Biochemist: The site mixes exposed hydrocarbon and aromatic rings with several acidic side chains. How does a nanobody cover the greasy parts without stranding those charges? The target is a gamma-glutamylcyclotransferase AIG2-like domain-containing protein from Spiribacter.

Target sequence: MKRIFVYGLLRPGFEGAGLLGDARPLGAATTSGLLYDLGGYPGLVPGAGVVHGEICAVDDTRLPALDAFEDYNPADPAGSLYIRTAMTAWLVASGEAIPVQAYRYNRPVPEHAWIPDGDYARYAAGRG

Starting nanobody, numbered sequentially rather than by an antibody scheme: DVQLVESGGGLVQPGGSLRLSCAYSGSILLVRSVDWYRQAPGKERELVAGIRIGNRKRADSTNYADSVKGRFTISRDSAKNTVYLQMNSLKPEDTAVYYCNARAYTSGGLGDYWGQGTQVTVSS

Predicted starting complex, target first:
Amino acid sequence: MKRIFVYGLLRPGFEGAGLLGDARPLGAATTSGLLYDLGGYPGLVPGAGVVHGEICAVDDTRLPALDAFEDYNPADPAGSLYIRTAMTAWLVASGEAIPVQAYRYNRPVPEHAWIPDGDYARYAAGRG
Amino acid sequence: DVQLVESGGGLVQPGGSLRLSCAYSGSILLVRSVDWYRQAPGKERELVAGIRIGNRKRADSTNYADSVKGRFTISRDSAKNTVYLQMNSLKPEDTAVYYCNARAYTSGGLGDYWGQGTQVTVSS
Repeated sequence: MKRIFVYGLLRPGFEGAGLLGDARPLGAATTSGLLYDLGGYPGLVPGAGVVHGEICAVDDTRLPALDAFEDYNPADPAGSLYIRTAMTAWLVASGEAIPVQAYRYNRPVPEHAWIPDGDYARYAAGRG
Repeated sequence: DVQLVESGGGLVQPGGSLRLSCAYSGSILLVRSVDWYRQAPGKERELVAGIRIGNRKRADSTNYADSVKGRFTISRDSAKNTVYLQMNSLKPEDTAVYYCNARAYTSGGLGDYWGQGTQVTVSS
């Protein structure tokens, strides 16, 4: 079992949500970083901000499909669009710090595309 | 359990056209790619065309064997879980059984799945 922090297209209601299937939810969470709109999908990068999402416990057998969806190649991280990276997330309900993995964006971001409140689900709903 | 079903084969005159379909279904998490292969009697199975399935982050990517470039077009309809091979300017040497092959992730990991094939015959 791996704990995955999902903040974008893997969240409920988005293109990749089905890949999580019957994953066990731990709940709404936040992590440290900055969120950018990359043209219909978001990217999490390092920085002094708050990003909103959920933590899900997934069976290890789902990781290859999740990696493929995020264009993460474990044999070539530098060439990957996203990298599955260890970080800390905090459960909203309890404040508990949870060691998680998340898909961090591995390309330069356009400065003007910053999402100030760090919540892609709210951001995407406002733009239709 | 993954199933691939080819359709659209038949008899056609030289210079004619056919459109093959490969419909895939089953317990699939993610389809990585779908390829069309063909096999003429007494010959080795050969790659004809392939499509790597994209998503909102990147477009589909296609490739073709040299012998079919400019004549065949691979495409897909994501709503129907179907990949198409549009075959134009058909020649007698295109006569073969055409198979679709999907590389797809299931709960068992990345797998390689084949259809039963559809016959294409180009004859005057």

Structural biologist: Every structure and outcome here is a computed prediction, with nothing measured at the bench. Each variant is compared with the reference, the best design so far.

Biochemist: What does Lys57His do in the binder's CDR2?

Structural biologist: Lys57 lies against target Tyr41, Leu81 and Tyr82, hydrogen-bonds to the Phe69 backbone and pairs with Glu70. The modelled interaction gets weaker. No reliable pose emerges; perhaps the shorter, mostly neutral histidine cannot replace those links in this setting.

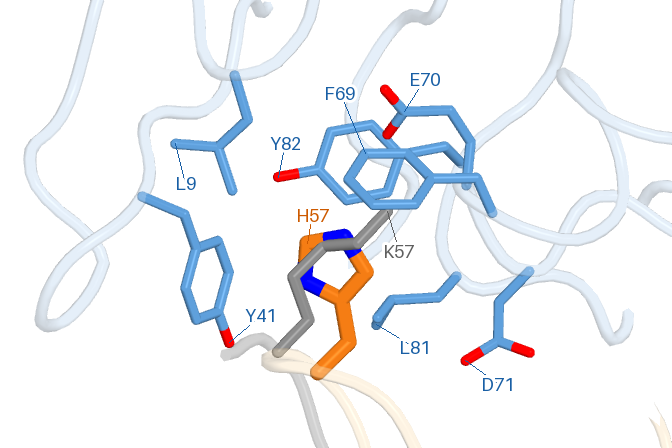
Lys57His near Tyr41, Glu70 and Tyr82, with the old side chain gray, the new one orange and target residues blue. In every panel, a dashed line is a polar contact in that particular model; some don't hold up in repeat predictions, and the text doesn't count them.

Biochemist: And Asn55Gly with Arg56Met?

Structural biologist: Asn55 hydrogen-bonds to the target's Phe69 backbone, while Arg56 touches Leu9 and Glu15, bonding to the latter through its own backbone. The pair weakens the modelled interaction and leaves the pose uncertain. Losing the asparagine's bond may contribute.

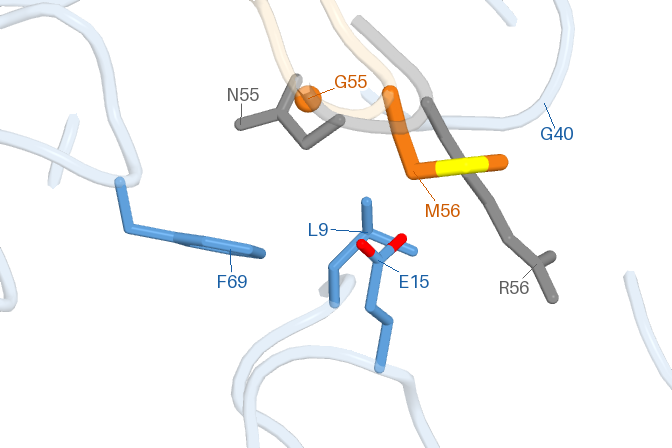
Asn55Gly and Arg56Met near target Leu9, Glu15 and Phe69.

Biochemist: What about Leu29Ile with Asn55His?

Structural biologist: Leu29, in CDR1, rests on target Ala65, and Asn55 holds that backbone bond. Again the modelled interaction is weaker. Without a dependable pose, I cannot separate the two edits.

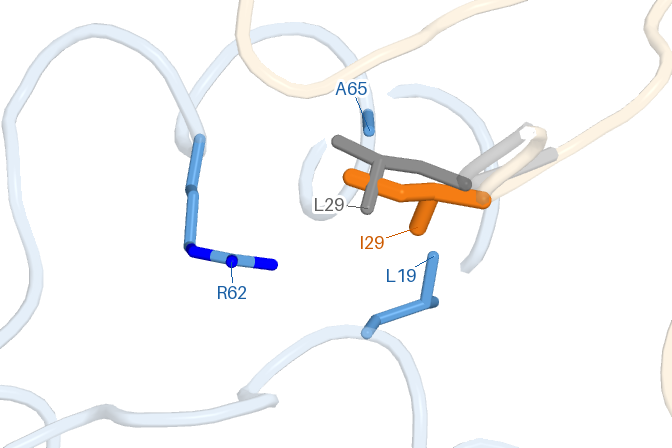
Leu29Ile, overlaid on the reference pose, near target Leu19, Arg62 and Ala65.

Biochemist: Suppose Arg56Tyr accompanies Lys57His.

Structural biologist: Arg56 starts against target Leu9 and Glu15, Lys57 against Tyr41, Leu81, Tyr82, Phe69 and Glu70. The modelled interaction gets stronger, and this becomes the reference. Tyr56 nestles among Leu9, Tyr41, Phe69 and Tyr82 and hydrogen-bonds to Glu70. His57 touches Tyr41 and Leu81 and bonds to Asp71. Tyrosine apparently takes over much of the lysine's territory, which could explain why histidine is now accommodated.

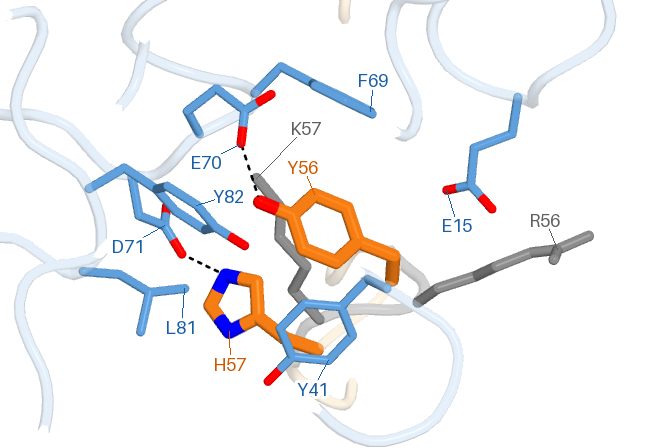
Arg56Tyr and Lys57His near target Tyr41, Phe69, Glu70, Asp71 and Tyr82.

Biochemist: Next, His57Arg with Thr106Ser?

Structural biologist: His57 has that bond to target Asp71; Thr106, in CDR3, only grazes Thr61. The modelled interaction weakens. Ser106 remains marginal, while Arg57 forms salt bridges with Glu70 and Asp71 and reaches Tyr82 and the Phe69 backbone. However, binder Asn55 loses its backbone partner, and Tyr56 loses Glu70 and Tyr82 while gaining Glu15. Arginine seems to compete with its neighbours.

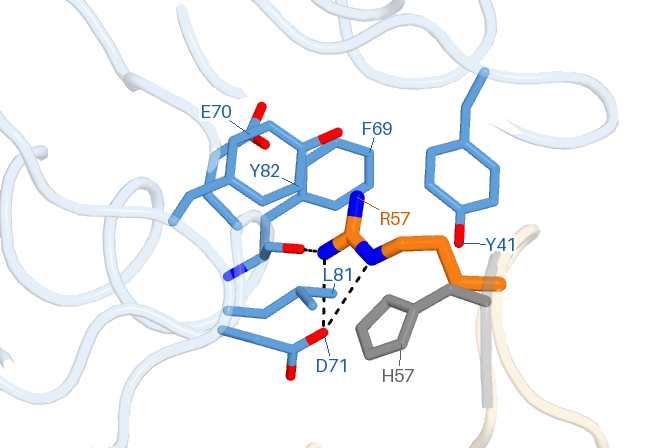
His57Arg near target Phe69, Glu70, Asp71 and Tyr82.

Biochemist: How do Leu30Tyr and Tyr56Asn fare?

Structural biologist: Leu30 covers target Ala68 and Phe69, and Tyr56 sits in the aromatic cluster. The modelled interaction becomes much weaker, with no trustworthy pose. Asparagine probably covers too little of the cluster, though the bulkier residue 30 could also matter.

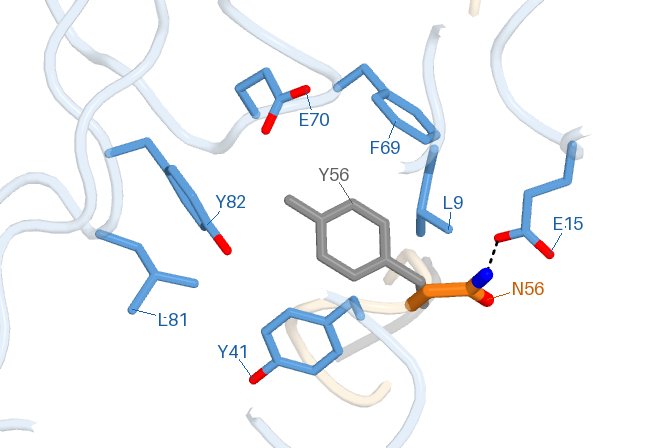
Tyr56Asn near target Leu9, Tyr41, Phe69 and Tyr82.

Biochemist: And Tyr105Arg with Ser107Arg in CDR3?

Structural biologist: Tyr105 lies across target Pro64, Ala65 and Ala68; Ser107 brushes Thr61. Together they weaken the modelled interaction sharply, and no pose is convincing. That nonpolar helix face plausibly suits a ring better than a charge.

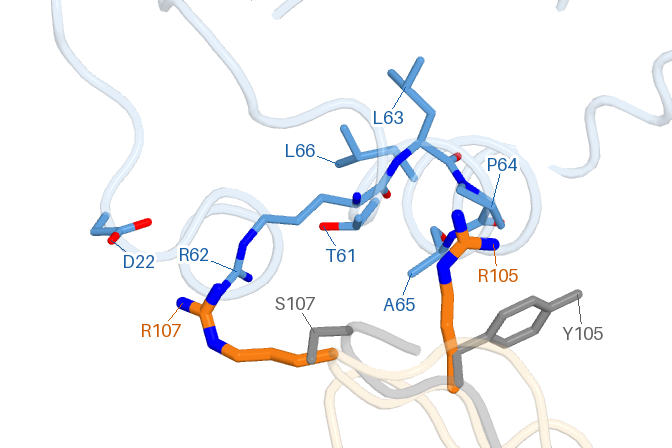
Tyr105Arg and Ser107Arg, overlaid on the reference pose, near target Thr61, Arg62, Pro64 and Ala65.

Biochemist: What of Tyr56Trp alone?

Structural biologist: Tyr56 contacts target Leu9, Tyr41, Phe69, Tyr82 and Glu70. The modelled interaction gets far weaker, and the placement is unresolved. Being aromatic seems insufficient: the indole is larger and lacks the hydroxyl that can bond to Glu70.

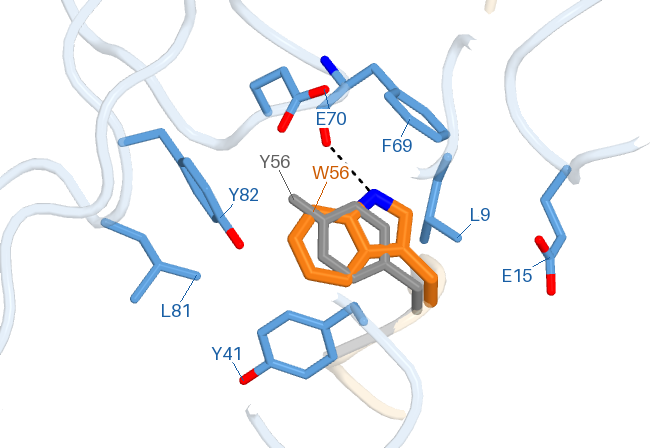
Tyr56Trp near target Tyr41, Phe69, Glu70 and Tyr82.

Biochemist: Then His57Tyr with Tyr105Val?

Structural biologist: His57 meets target Tyr41, Leu81 and Asp71, while Tyr105 covers the helix face. The result is a much weaker modelled interaction, without a settled pose. Crowding at 57 or lost coverage at 105 could be responsible.

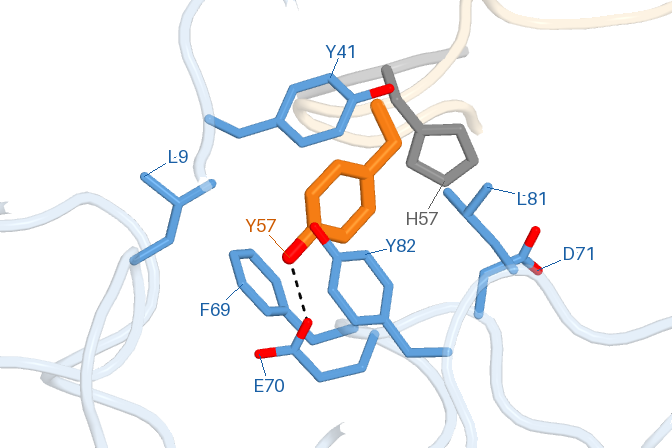
His57Tyr near target Tyr41, Asp71 and Leu81.

Biochemist: What does Ser107Arg do by itself?

Structural biologist: Ser107 hardly reaches target Thr61. The modelled interaction strengthens, giving a new reference. Arg107 lies along Thr61 and forms a salt bridge with Asp59, probably outweighing the nearby like charge of Arg62. Binder Leu29 also gains contact with Arg62. This implicates Tyr105Arg in the earlier paired loss.

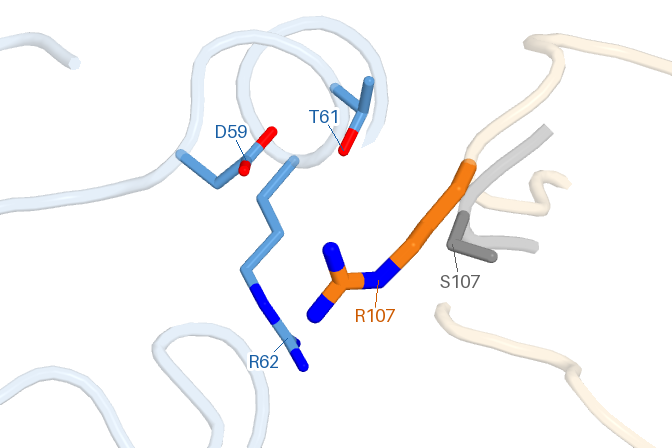
Ser107Arg near target Asp59, Thr61 and Arg62.

Biochemist: And Leu29Phe with Arg32Glu in CDR1?

Structural biologist: Leu29 touches target Arg62 and Ala65; Arg32 has no lasting target contact. The modelled interaction is stronger, so both edits enter the reference. Phe29 keeps the same partners, and Glu32 makes no steady contact. Binder Leu30 gains Leu19, and Arg107 is no longer close to Arg62. The broader ring may fit better, but neither edit is tested alone.

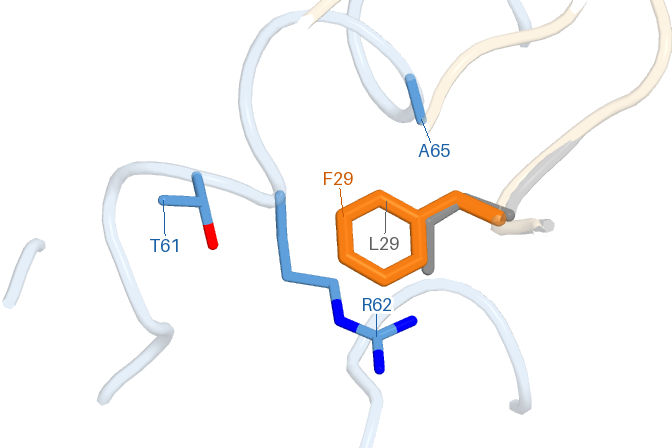
Leu29Phe near target Thr61, Arg62 and Ala65.

Biochemist: What happens with Tyr56Arg, the starting residue?

Structural biologist: Tyr56 occupies the target's aromatic cluster and bonds to Glu70. Reverting it makes the modelled interaction far weaker. Arg56 returns to Leu9 and Glu15, even forming a salt bridge with Glu15, but leaves the rings, and binder His57 loses its Asp71 bond. Positions 56 and 57 appear to work together.

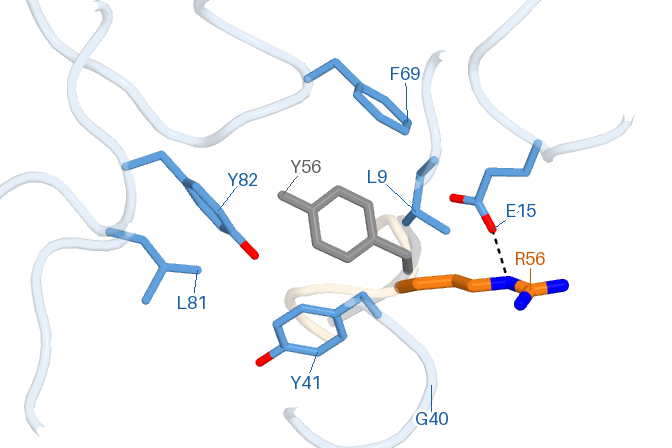
Tyr56Arg near target Leu9, Glu15, Tyr41 and Phe69.

Biochemist: How about Arg58Gly with Tyr105Ile?

Structural biologist: Arg58 pairs with target Asp71, and Tyr105 covers Pro64, Ala65 and Ala68. The modelled interaction weakens greatly, with no reliable placement. A charge pair and a flat ring vanish together, and either might matter.

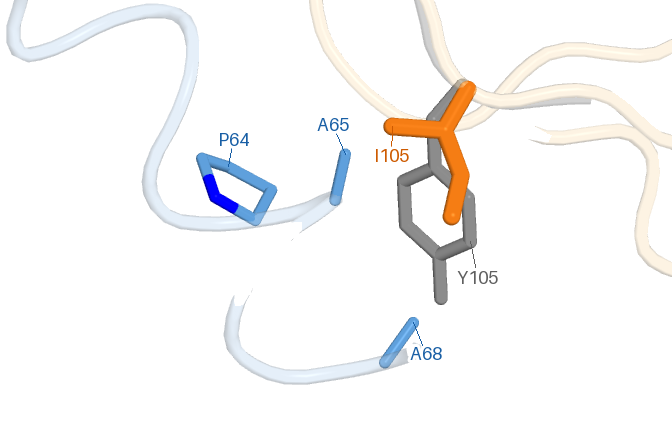
Tyr105Ile, overlaid on the reference pose, near target Pro64, Ala65 and Ala68.

Biochemist: And Phe29Ser with Arg107Thr?

Structural biologist: Phe29 rests on target Arg62 and Ala65; Arg107 engages Asp59 and Thr61. The modelled interaction gets much weaker. Both smaller replacements only skim the target, and binder Leu30 loses Leu19, suggesting that this edge of the interface loosens.

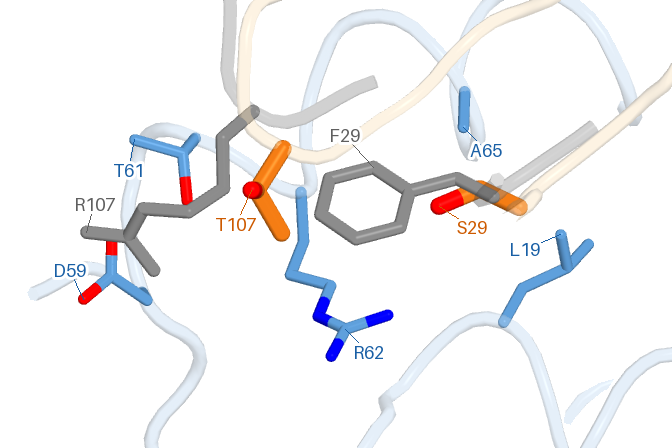
Phe29Ser and Arg107Thr near target Asp59, Thr61, Arg62 and Ala65.

Biochemist: What about Phe29Val with Leu30Phe?

Structural biologist: Phe29 covers target Arg62 and Ala65, beside Leu30 on Leu19, Ala68 and Phe69. A far weaker modelled interaction follows, and the pose is uncertain. The pair stays hydrophobic, so shape probably matters.

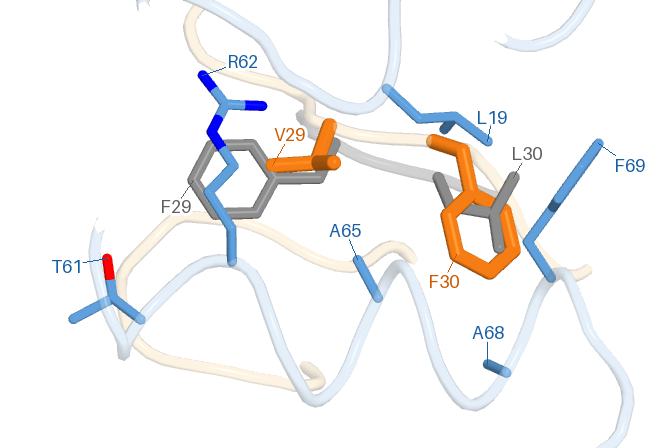
Phe29Val and Leu30Phe near target Leu19, Arg62, Ala65 and Phe69.

Biochemist: And Arg107Ser alone?

Structural biologist: Arg107 bridges to target Asp59 and lies on Thr61. The modelled interaction is essentially unchanged, and the reference keeps arginine. Ser107 merely brushes Thr61, so the bridge seems dispensable with Phe29 and Glu32 present; the contacts do not explain why. That hints, without proof, that Phe29Ser drives the loss seen with Arg107Thr.

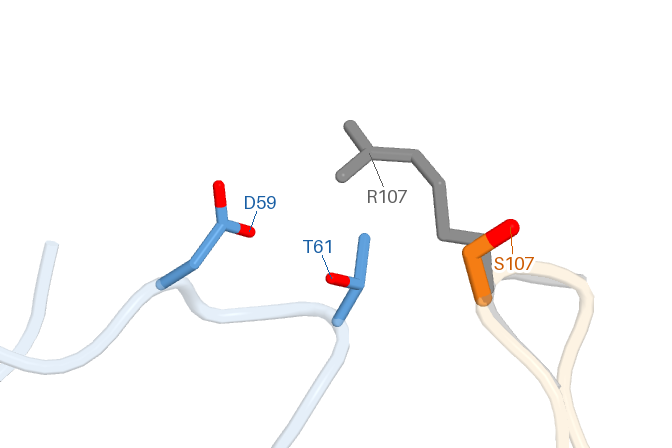
Arg107Ser near target Asp59 and Thr61.

Biochemist: What do Phe29Val and Arg58Phe give?

Structural biologist: Phe29 sits on target Arg62 and Ala65, and Arg58 pairs with Asp71. The modelled interaction is much weaker, with no credible pose. Valine offers less surface, and phenylalanine cannot balance a carboxylate; both may contribute.

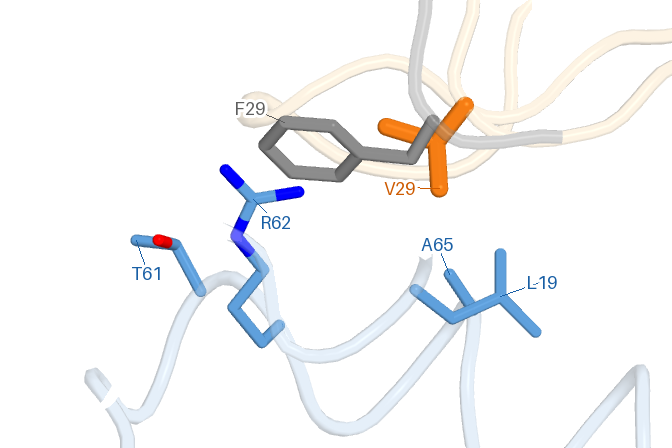
Phe29Val near target Leu19, Arg62 and Ala65.

Biochemist: And Leu30Phe with Tyr105Trp?

Structural biologist: Leu30 touches target Leu19, Ala68 and Phe69; Tyr105 touches Pro64, Ala65 and Ala68. The modelled interaction weakens markedly. Both replacements keep those partners, and Phe30 adds Ala65, but binder Arg107 leaves Thr61 and nears Arg62. Two larger rings may crowd the same helix face.

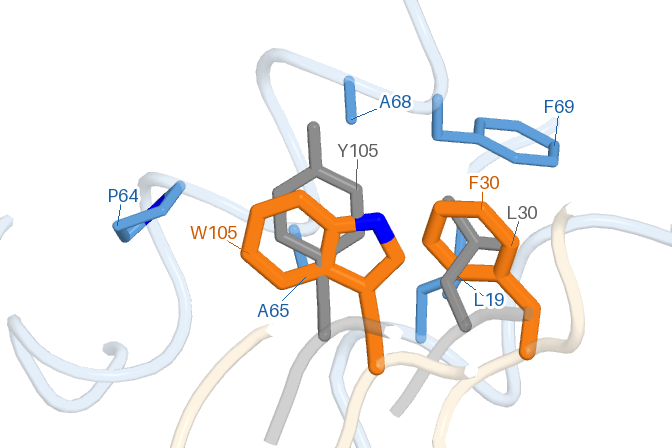
Leu30Phe and Tyr105Trp near target Leu19, Pro64, Ala65, Ala68 and Phe69.

Biochemist: Which design comes out best?

Structural biologist: The one carrying Leu29Phe, Arg32Glu, Arg56Tyr, Lys57His and Ser107Arg. Its modelled interaction is far stronger than the starting design's, although the predicted interface is only moderately certain.

Final sequence: DVQLVESGGGLVQPGGSLRLSCAYSGSIFLVESVDWYRQAPGKERELVAGIRIGNYHRADSTNYADSVKGRFTISRDSAKNTVYLQMNSLKPEDTAVYYCNARAYTRGGLGDYWGQGTQVTVSS

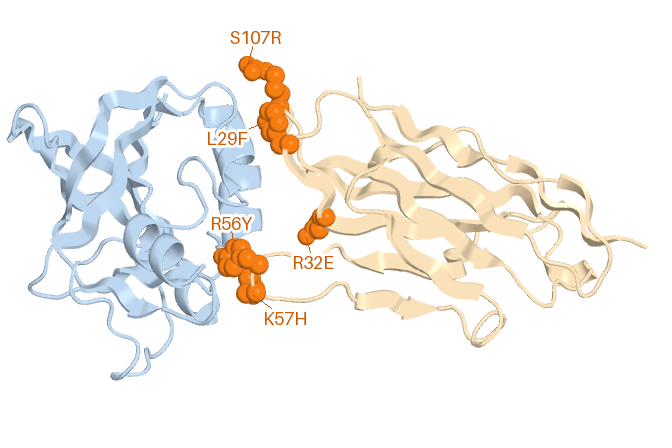
The final complex, with target pale blue, binder pale orange and side chains differing from the start as orange spheres.

Biochemist: So what does this target want?

Structural biologist: The predictions favor tyrosine at binder position 56, filling the target's aromatic cluster and bonding to Glu70, with a compact histidine at 57 bonding to Asp71. Asn55 meets the Phe69 backbone, and Arg58 pairs with Asp71. Over the helical surface, they favor a ring at 29, leucine at 30 and tyrosine at 105, though that evidence comes from paired edits. Arg107 can reach Asp59 but appears optional in the final design.

They disfavor tryptophan or arginine at 56 beside His57, small residues at 29, extra bulk at 30 and replacing Tyr105. Above all, they argue against adding salt bridges at the expense of a neighbour's packing and hydrogen bonds.